Mutational analysis of an antibody Fv designed against a Myxococcota 8-oxo-dGTP diphosphatase

The starting design is an antibody Fv that sits across surface loops and neighbouring strands of 8-oxo-dGTP diphosphatase from Myxococcota. All structures and binding effects described here are computed predictions, and none is an experimental measurement.

Target sequence: MSEQTRKRTLVVAGLMAQDGRVLITQRRADQALPLQWEFPGGKVESGEAPTAALARELTEEIGVTVEVGRIWEVLFHAYPAFDLVMLVYACRIVSGEPRAVEVADVQWVETTRLHEWDILPADRPLVERLVAEGVP

Starting design: VH: QVQLVQSGAEVKKPGASVKVSCKASGYDSPFYMFHWVRQAPGQGLEWMGRIDYDFEVVKYAPRLQDRVTMTRDTSTSTVYMELSSLRSEDTAVYYCARIDDGDKLDYWGQGTTVTVSS VL: DVVMTQSPLSLPVTLGQPASISCKSSQSLQLRNGNALLHWFQQRPGQSPRRLIYKGSNRDSGVPDRFSGSGSGTDFTLKISRVEAEDVGVYYCMQTGDLTYTFGQGTRLEIK

Numbering is sequential along each chain; binder residues carry VH or VL, and unprefixed residues belong to the target. The interface centres on the target loop from R28 to L35, which meets all three heavy-chain CDRs and CDR-L3. On one flank, CDR-H1 and CDR-H2 cover a patch around F82. On the other, CDR-L1 and CDR-L2 reach E102. Each mutant is made from, and compared with, the best design so far.

The mutation VH F31->I is predicted to be neutral. In CDR-H1, phenylalanine rests against A32 and F82, whereas isoleucine finds no lasting partner, and the salt bridge from VH D101 to R28 also disappears. The contacts do not explain why these losses are tolerated, and the mutation is not kept.

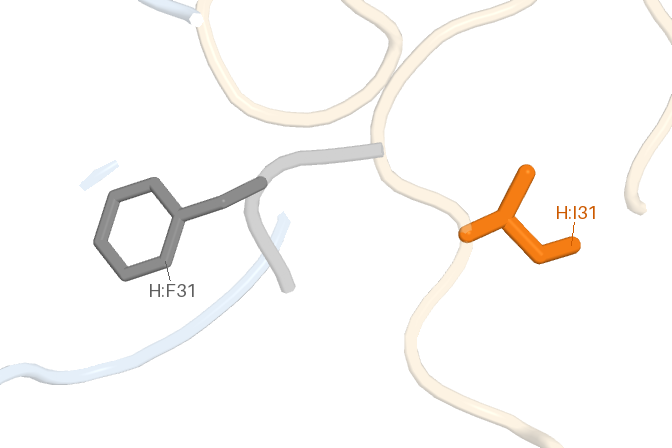
VH F31->I, with the old binder laid onto the new pose, the old side chain gray and the new one orange; target residues, blue in close-ups, are here too distant to be drawn. Throughout, dashed lines are the polar contacts of just the one model drawn; the description keeps to bonds found in a majority of the models.

VL T96->K ranks far lower than the starting design. This CDR-L3 threonine lies against D30, and with lysine the complex cannot be modelled reliably. A positive charge might seem to suit an aspartate, but the site probably lacks room for a long side chain.

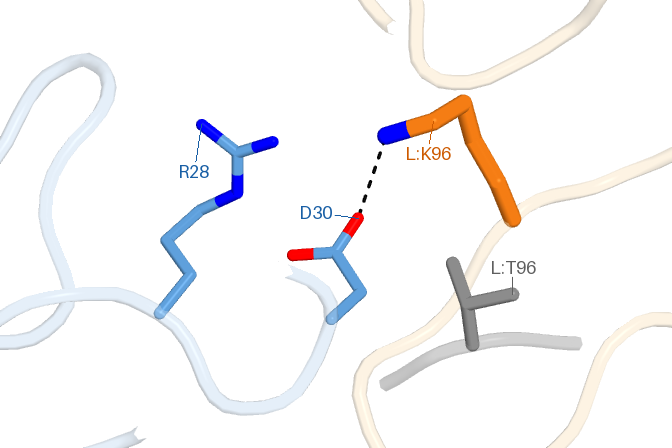
VL T96->K with target R28 and D30.

With VL K55->N, predicted affinity is lower. The CDR-L2 lysine forms a salt bridge with E102, although it also lies near the positive R28. The mutant has no dependable pose, perhaps because a short, neutral amide cannot form an ion pair with either neighbour.

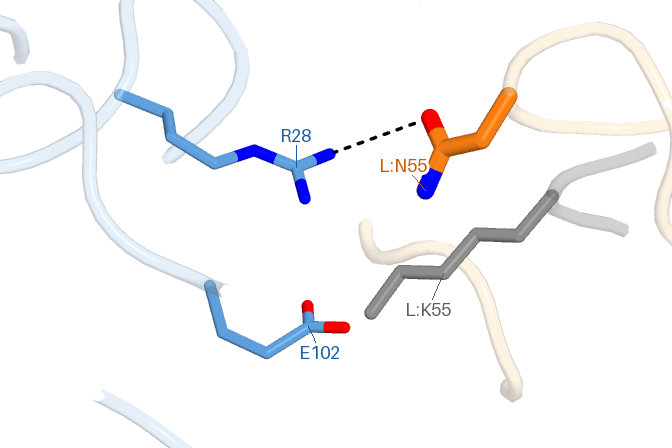
VL K55->N with target R28 and E102.

VH M33->I ranks higher and becomes the best design so far. Both side chains contact Q31 and A32 from CDR-H1, but the mutant adds a backbone hydrogen bond from VH D28 to K7. The stiffer, branched isoleucine may settle the CDR while preserving its packing.

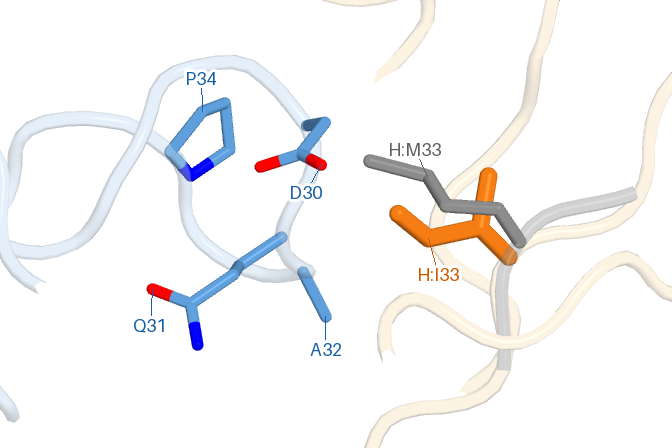
VH M33->I with target D30, Q31, A32 and P34.

Together, VH R50->T and VL T96->R are predicted to be strongly deleterious. Beforehand, the CDR-H2 arginine hydrogen-bonds to the backbone of A29 and Q31, while the threonine touches and hydrogen-bonds to D30. The mutant cannot be placed with confidence. Lost backbone bonds and crowding near D30 are both plausible causes.

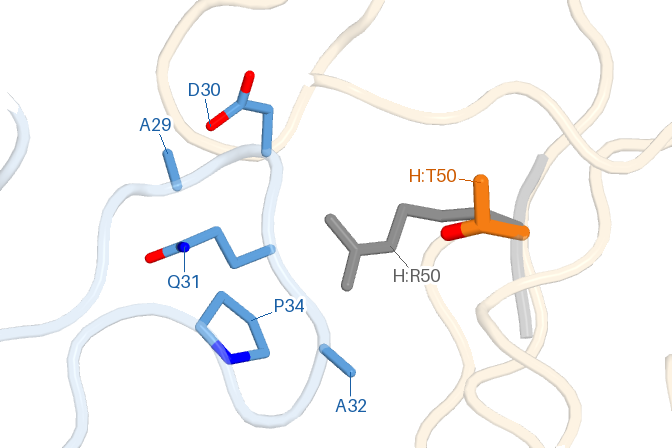
VH R50->T, laid onto the earlier design's pose, with target A29 to A32 and P34.

The pair VH S29->D and VL Y101->F ranks far higher, and both mutations are carried forward. In CDR-H1, the serine's hydrogen bond to K43 gives way to a glancing contact from aspartate. In CDR-L3, the ring stays against D30 without its hydroxyl. VH R50 also shifts a backbone hydrogen bond from Q31 to D30 and now leans on that residue. Attraction to K43 or a better fit around D30 may contribute, but neither mutation can be credited alone.

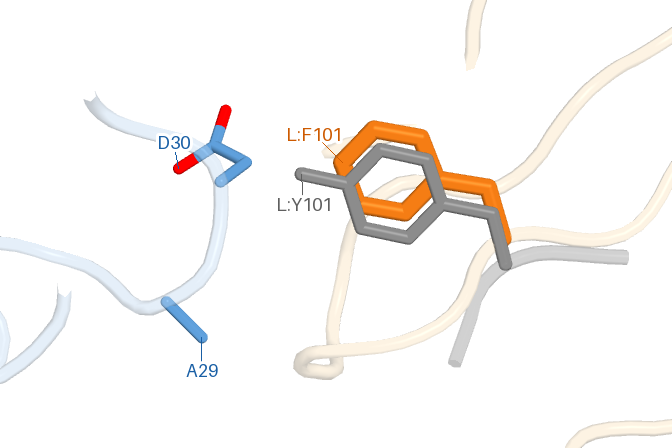
VL Y101->F with target A29 and D30.

Predicted affinity falls with VH D52->N. The CDR-H2 asparagine still touches A32 but loses the aspartate's hydrogen bond to the L33 backbone. A carboxylate accepts hydrogen bonds more strongly than an amide does, which may explain why so similar a shape is insufficient.

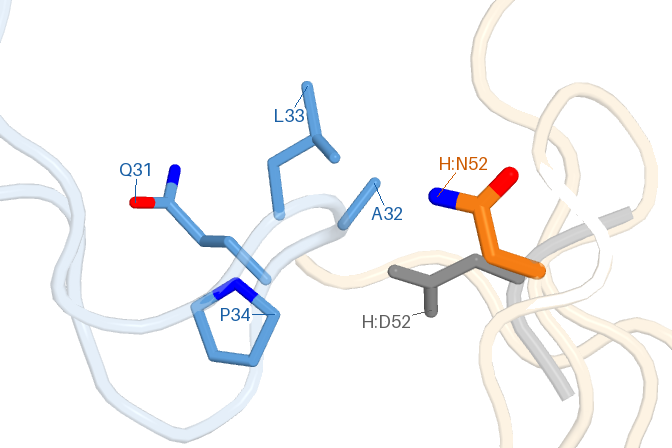
VH D52->N with target Q31 to P34.

A mutant combining VL N33->Q and VL K55->E ranks about the same and is not retained. In CDR-L1, asparagine contacts V101 and hydrogen-bonds to E102, whereas glutamine lies against R99 and bonds to the A100 backbone. The charge reversal moves the salt bridge of VL position 55 from E102 to R28. VL L31 and VL R32 gain contacts, but VH D101 loses its bridge to R28 and VH R50 its hold on D30. Gains and losses appear to cancel.

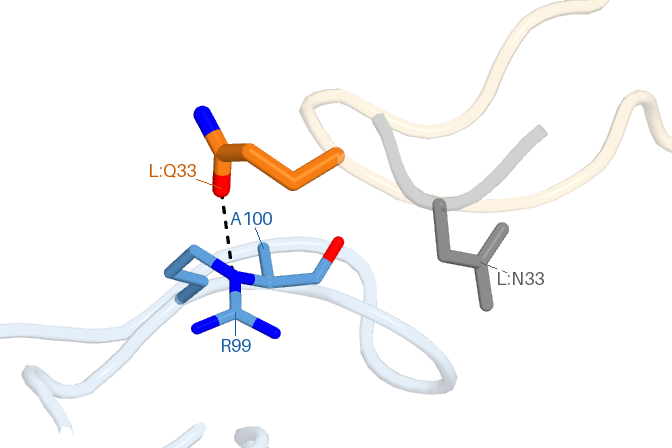
VL N33->Q, with the old binder laid onto the new pose, beside target R99 and A100.

VH I33->T with VH R50->W gives far lower predicted affinity. The isoleucine covers Q31 and A32 and the arginine bonds to the backbone of A29 and D30, but no trustworthy pose emerges once they are replaced. Threonine offers less nonpolar surface, and the rigid indole probably cannot reproduce arginine's hydrogen bonds.

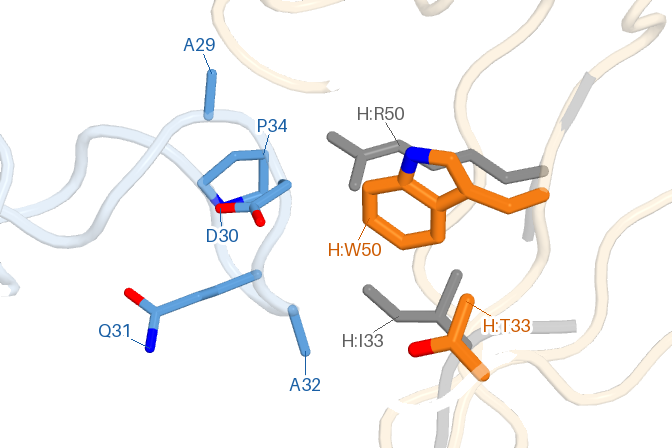
VH I33->T and VH R50->W with target A29 to A32 and P34.

The combination of VH K104->W and VL L99->I ranks lower. Tryptophan removes a CDR-H3 positive charge from near K43 but makes no stable contact itself. In CDR-L3, leucine fits against A29, P34 and L35, while isoleucine only grazes A29 and L35. Poorer packing may outweigh any relief of repulsion.

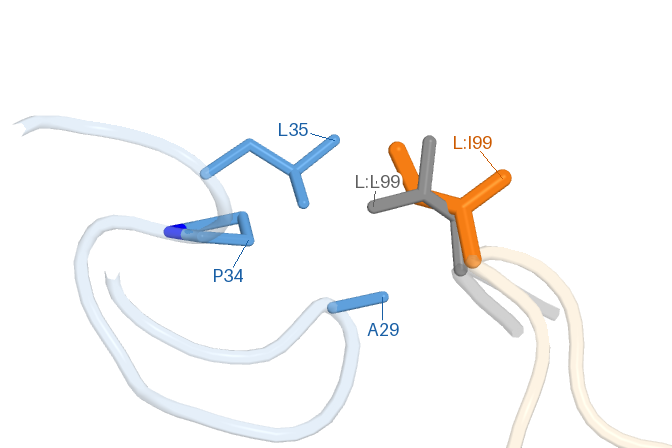
VL L99->I with target A29, P34 and L35.

On its own, VH R50->Q is predicted to be strongly deleterious. Glutamine keeps none of the arginine's contacts with A29 and D30, and a new bond from VH K59 to the A29 backbone does not compensate. This single mutation suggests that the loop calls for arginine's reach and multiple hydrogen-bond donors.

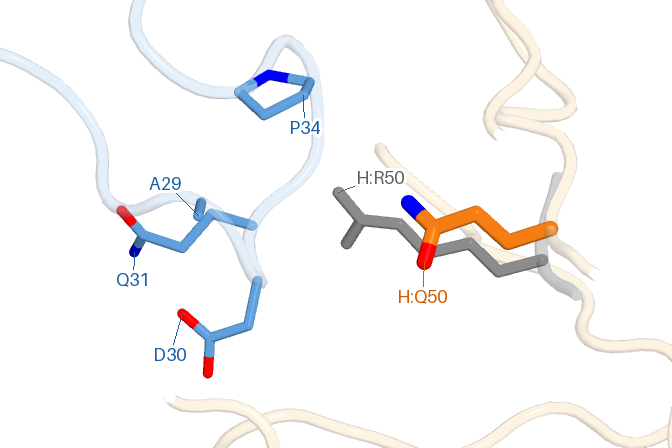
VH R50->Q with target A29, D30, Q31 and P34.

VL T96->Y ranks far below the best design so far. Threonine sits against D30, whereas tyrosine leaves the pose uncertain. An aromatic ring thus fares like lysine, pointing to bulk as the likely shared problem.

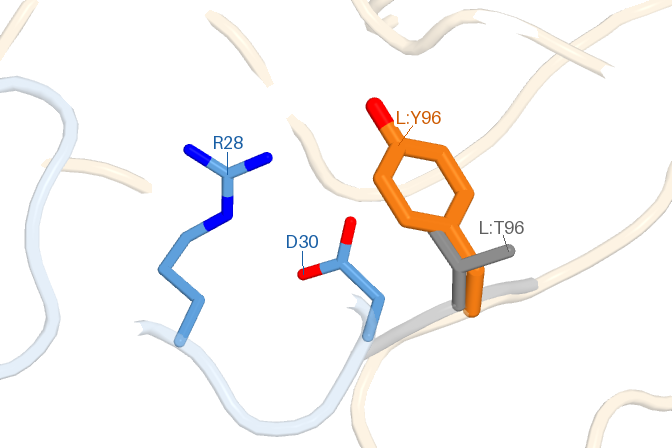
VL T96->Y with target R28 and D30.

At the same position, VL T96->V is predicted to be neutral, and threonine stays. The similarly shaped valine preserves the contact with D30, and framework residue VH T74 gains one with A81. Size appears to matter more here than the hydroxyl does.

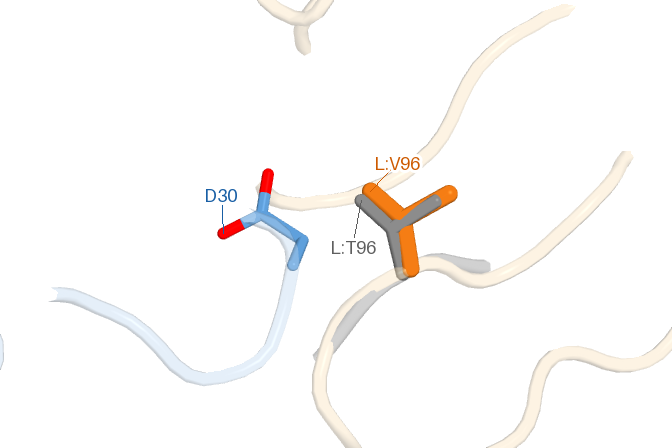
VL T96->V with target D30.

For VH P30->H with VL L99->W, predicted affinity is far lower. In CDR-H1, histidine keeps the proline's contacts with T9 and F82 and adds K7, but the backbone hydrogen bond to K43 is lost. Tryptophan gives up P34 and L35 and merely brushes A29, while VH R50 releases D30. The central loop seems less well held, although either mutation could be responsible.

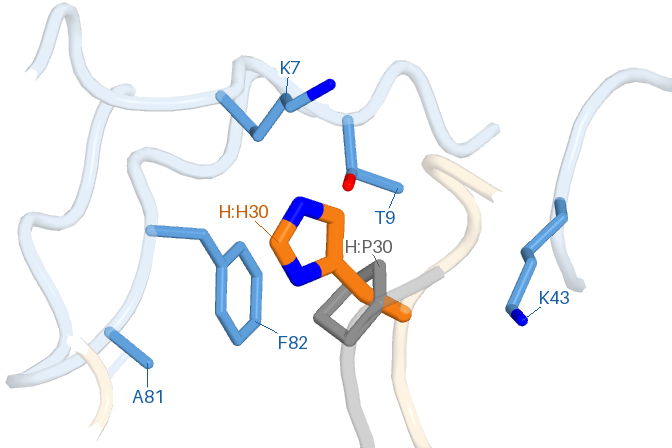
VH P30->H with target K7, T9, K43, A81 and F82.

VL N33->S is predicted to be beneficial and is carried forward. Serine keeps the hydrogen bond to E102, packs against that residue, and forms a backbone-to-backbone bond with V101. VL L31 also gains contact with R28. The shorter side chain plausibly lets CDR-L1 approach more closely.

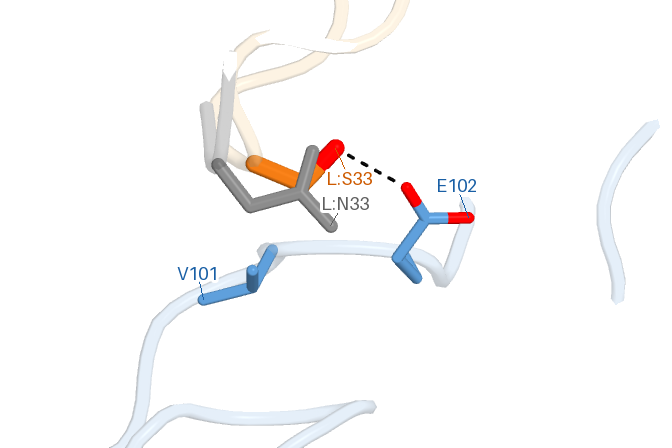
VL N33->S with target V101 and E102.

The adjacent CDR-L3 mutations VL G97->F and VL D98->A together rank lower. Glycine has no persistent contact, and phenylalanine only skims A29. Alanine retains the aspartate's faint contact with A29 but not with D30, which VL L37 now touches. These small shifts do not explain the decline, though losing glycine may strain the CDR.

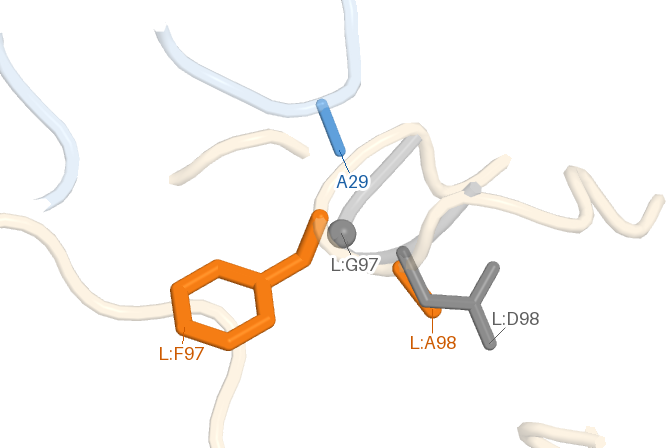
VL G97->F and VL D98->A with target A29.

The best design overall carries VH S29->D, VH M33->I, VL N33->S and VL Y101->F. It ranks far higher than the start and has a confidently predicted interface, in which VH D29 forms a salt bridge with K43.

Final design: VH: QVQLVQSGAEVKKPGASVKVSCKASGYDDPFYIFHWVRQAPGQGLEWMGRIDYDFEVVKYAPRLQDRVTMTRDTSTSTVYMELSSLRSEDTAVYYCARIDDGDKLDYWGQGTTVTVSS VL: DVVMTQSPLSLPVTLGQPASISCKSSQSLQLRSGNALLHWFQQRPGQSPRRLIYKGSNRDSGVPDRFSGSGSGTDFTLKISRVEAEDVGVYYCMQTGDLTFTFGQGTRLEIK

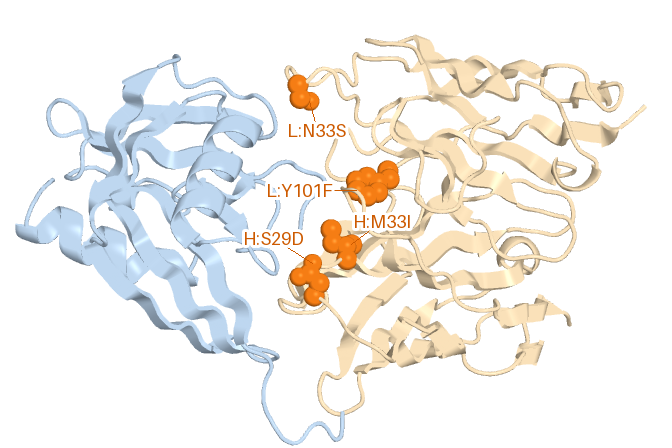
The final complex, with the target pale blue, the binder pale orange and the side chains that differ from the start as orange spheres.

The predictions favor a binder that holds the backbone of the R28 to L35 loop through arginine at VH 50 and aspartate at VH 52. Around these, they favor closely fitted side chains: isoleucine at VH 33, threonine or valine at VL 96, and probably leucine at VL 99, whose replacements occur only in pairs. On the E102 flank, they prefer a small polar serine at VL 33 and lysine over asparagine at VL 55. Aspartate at VH 29 and phenylalanine at VL 101 are favored jointly. The changes to avoid are those that give up hydrogen bonds to the central loop's backbone or put a long or bulky side chain at VL 96, beside D30.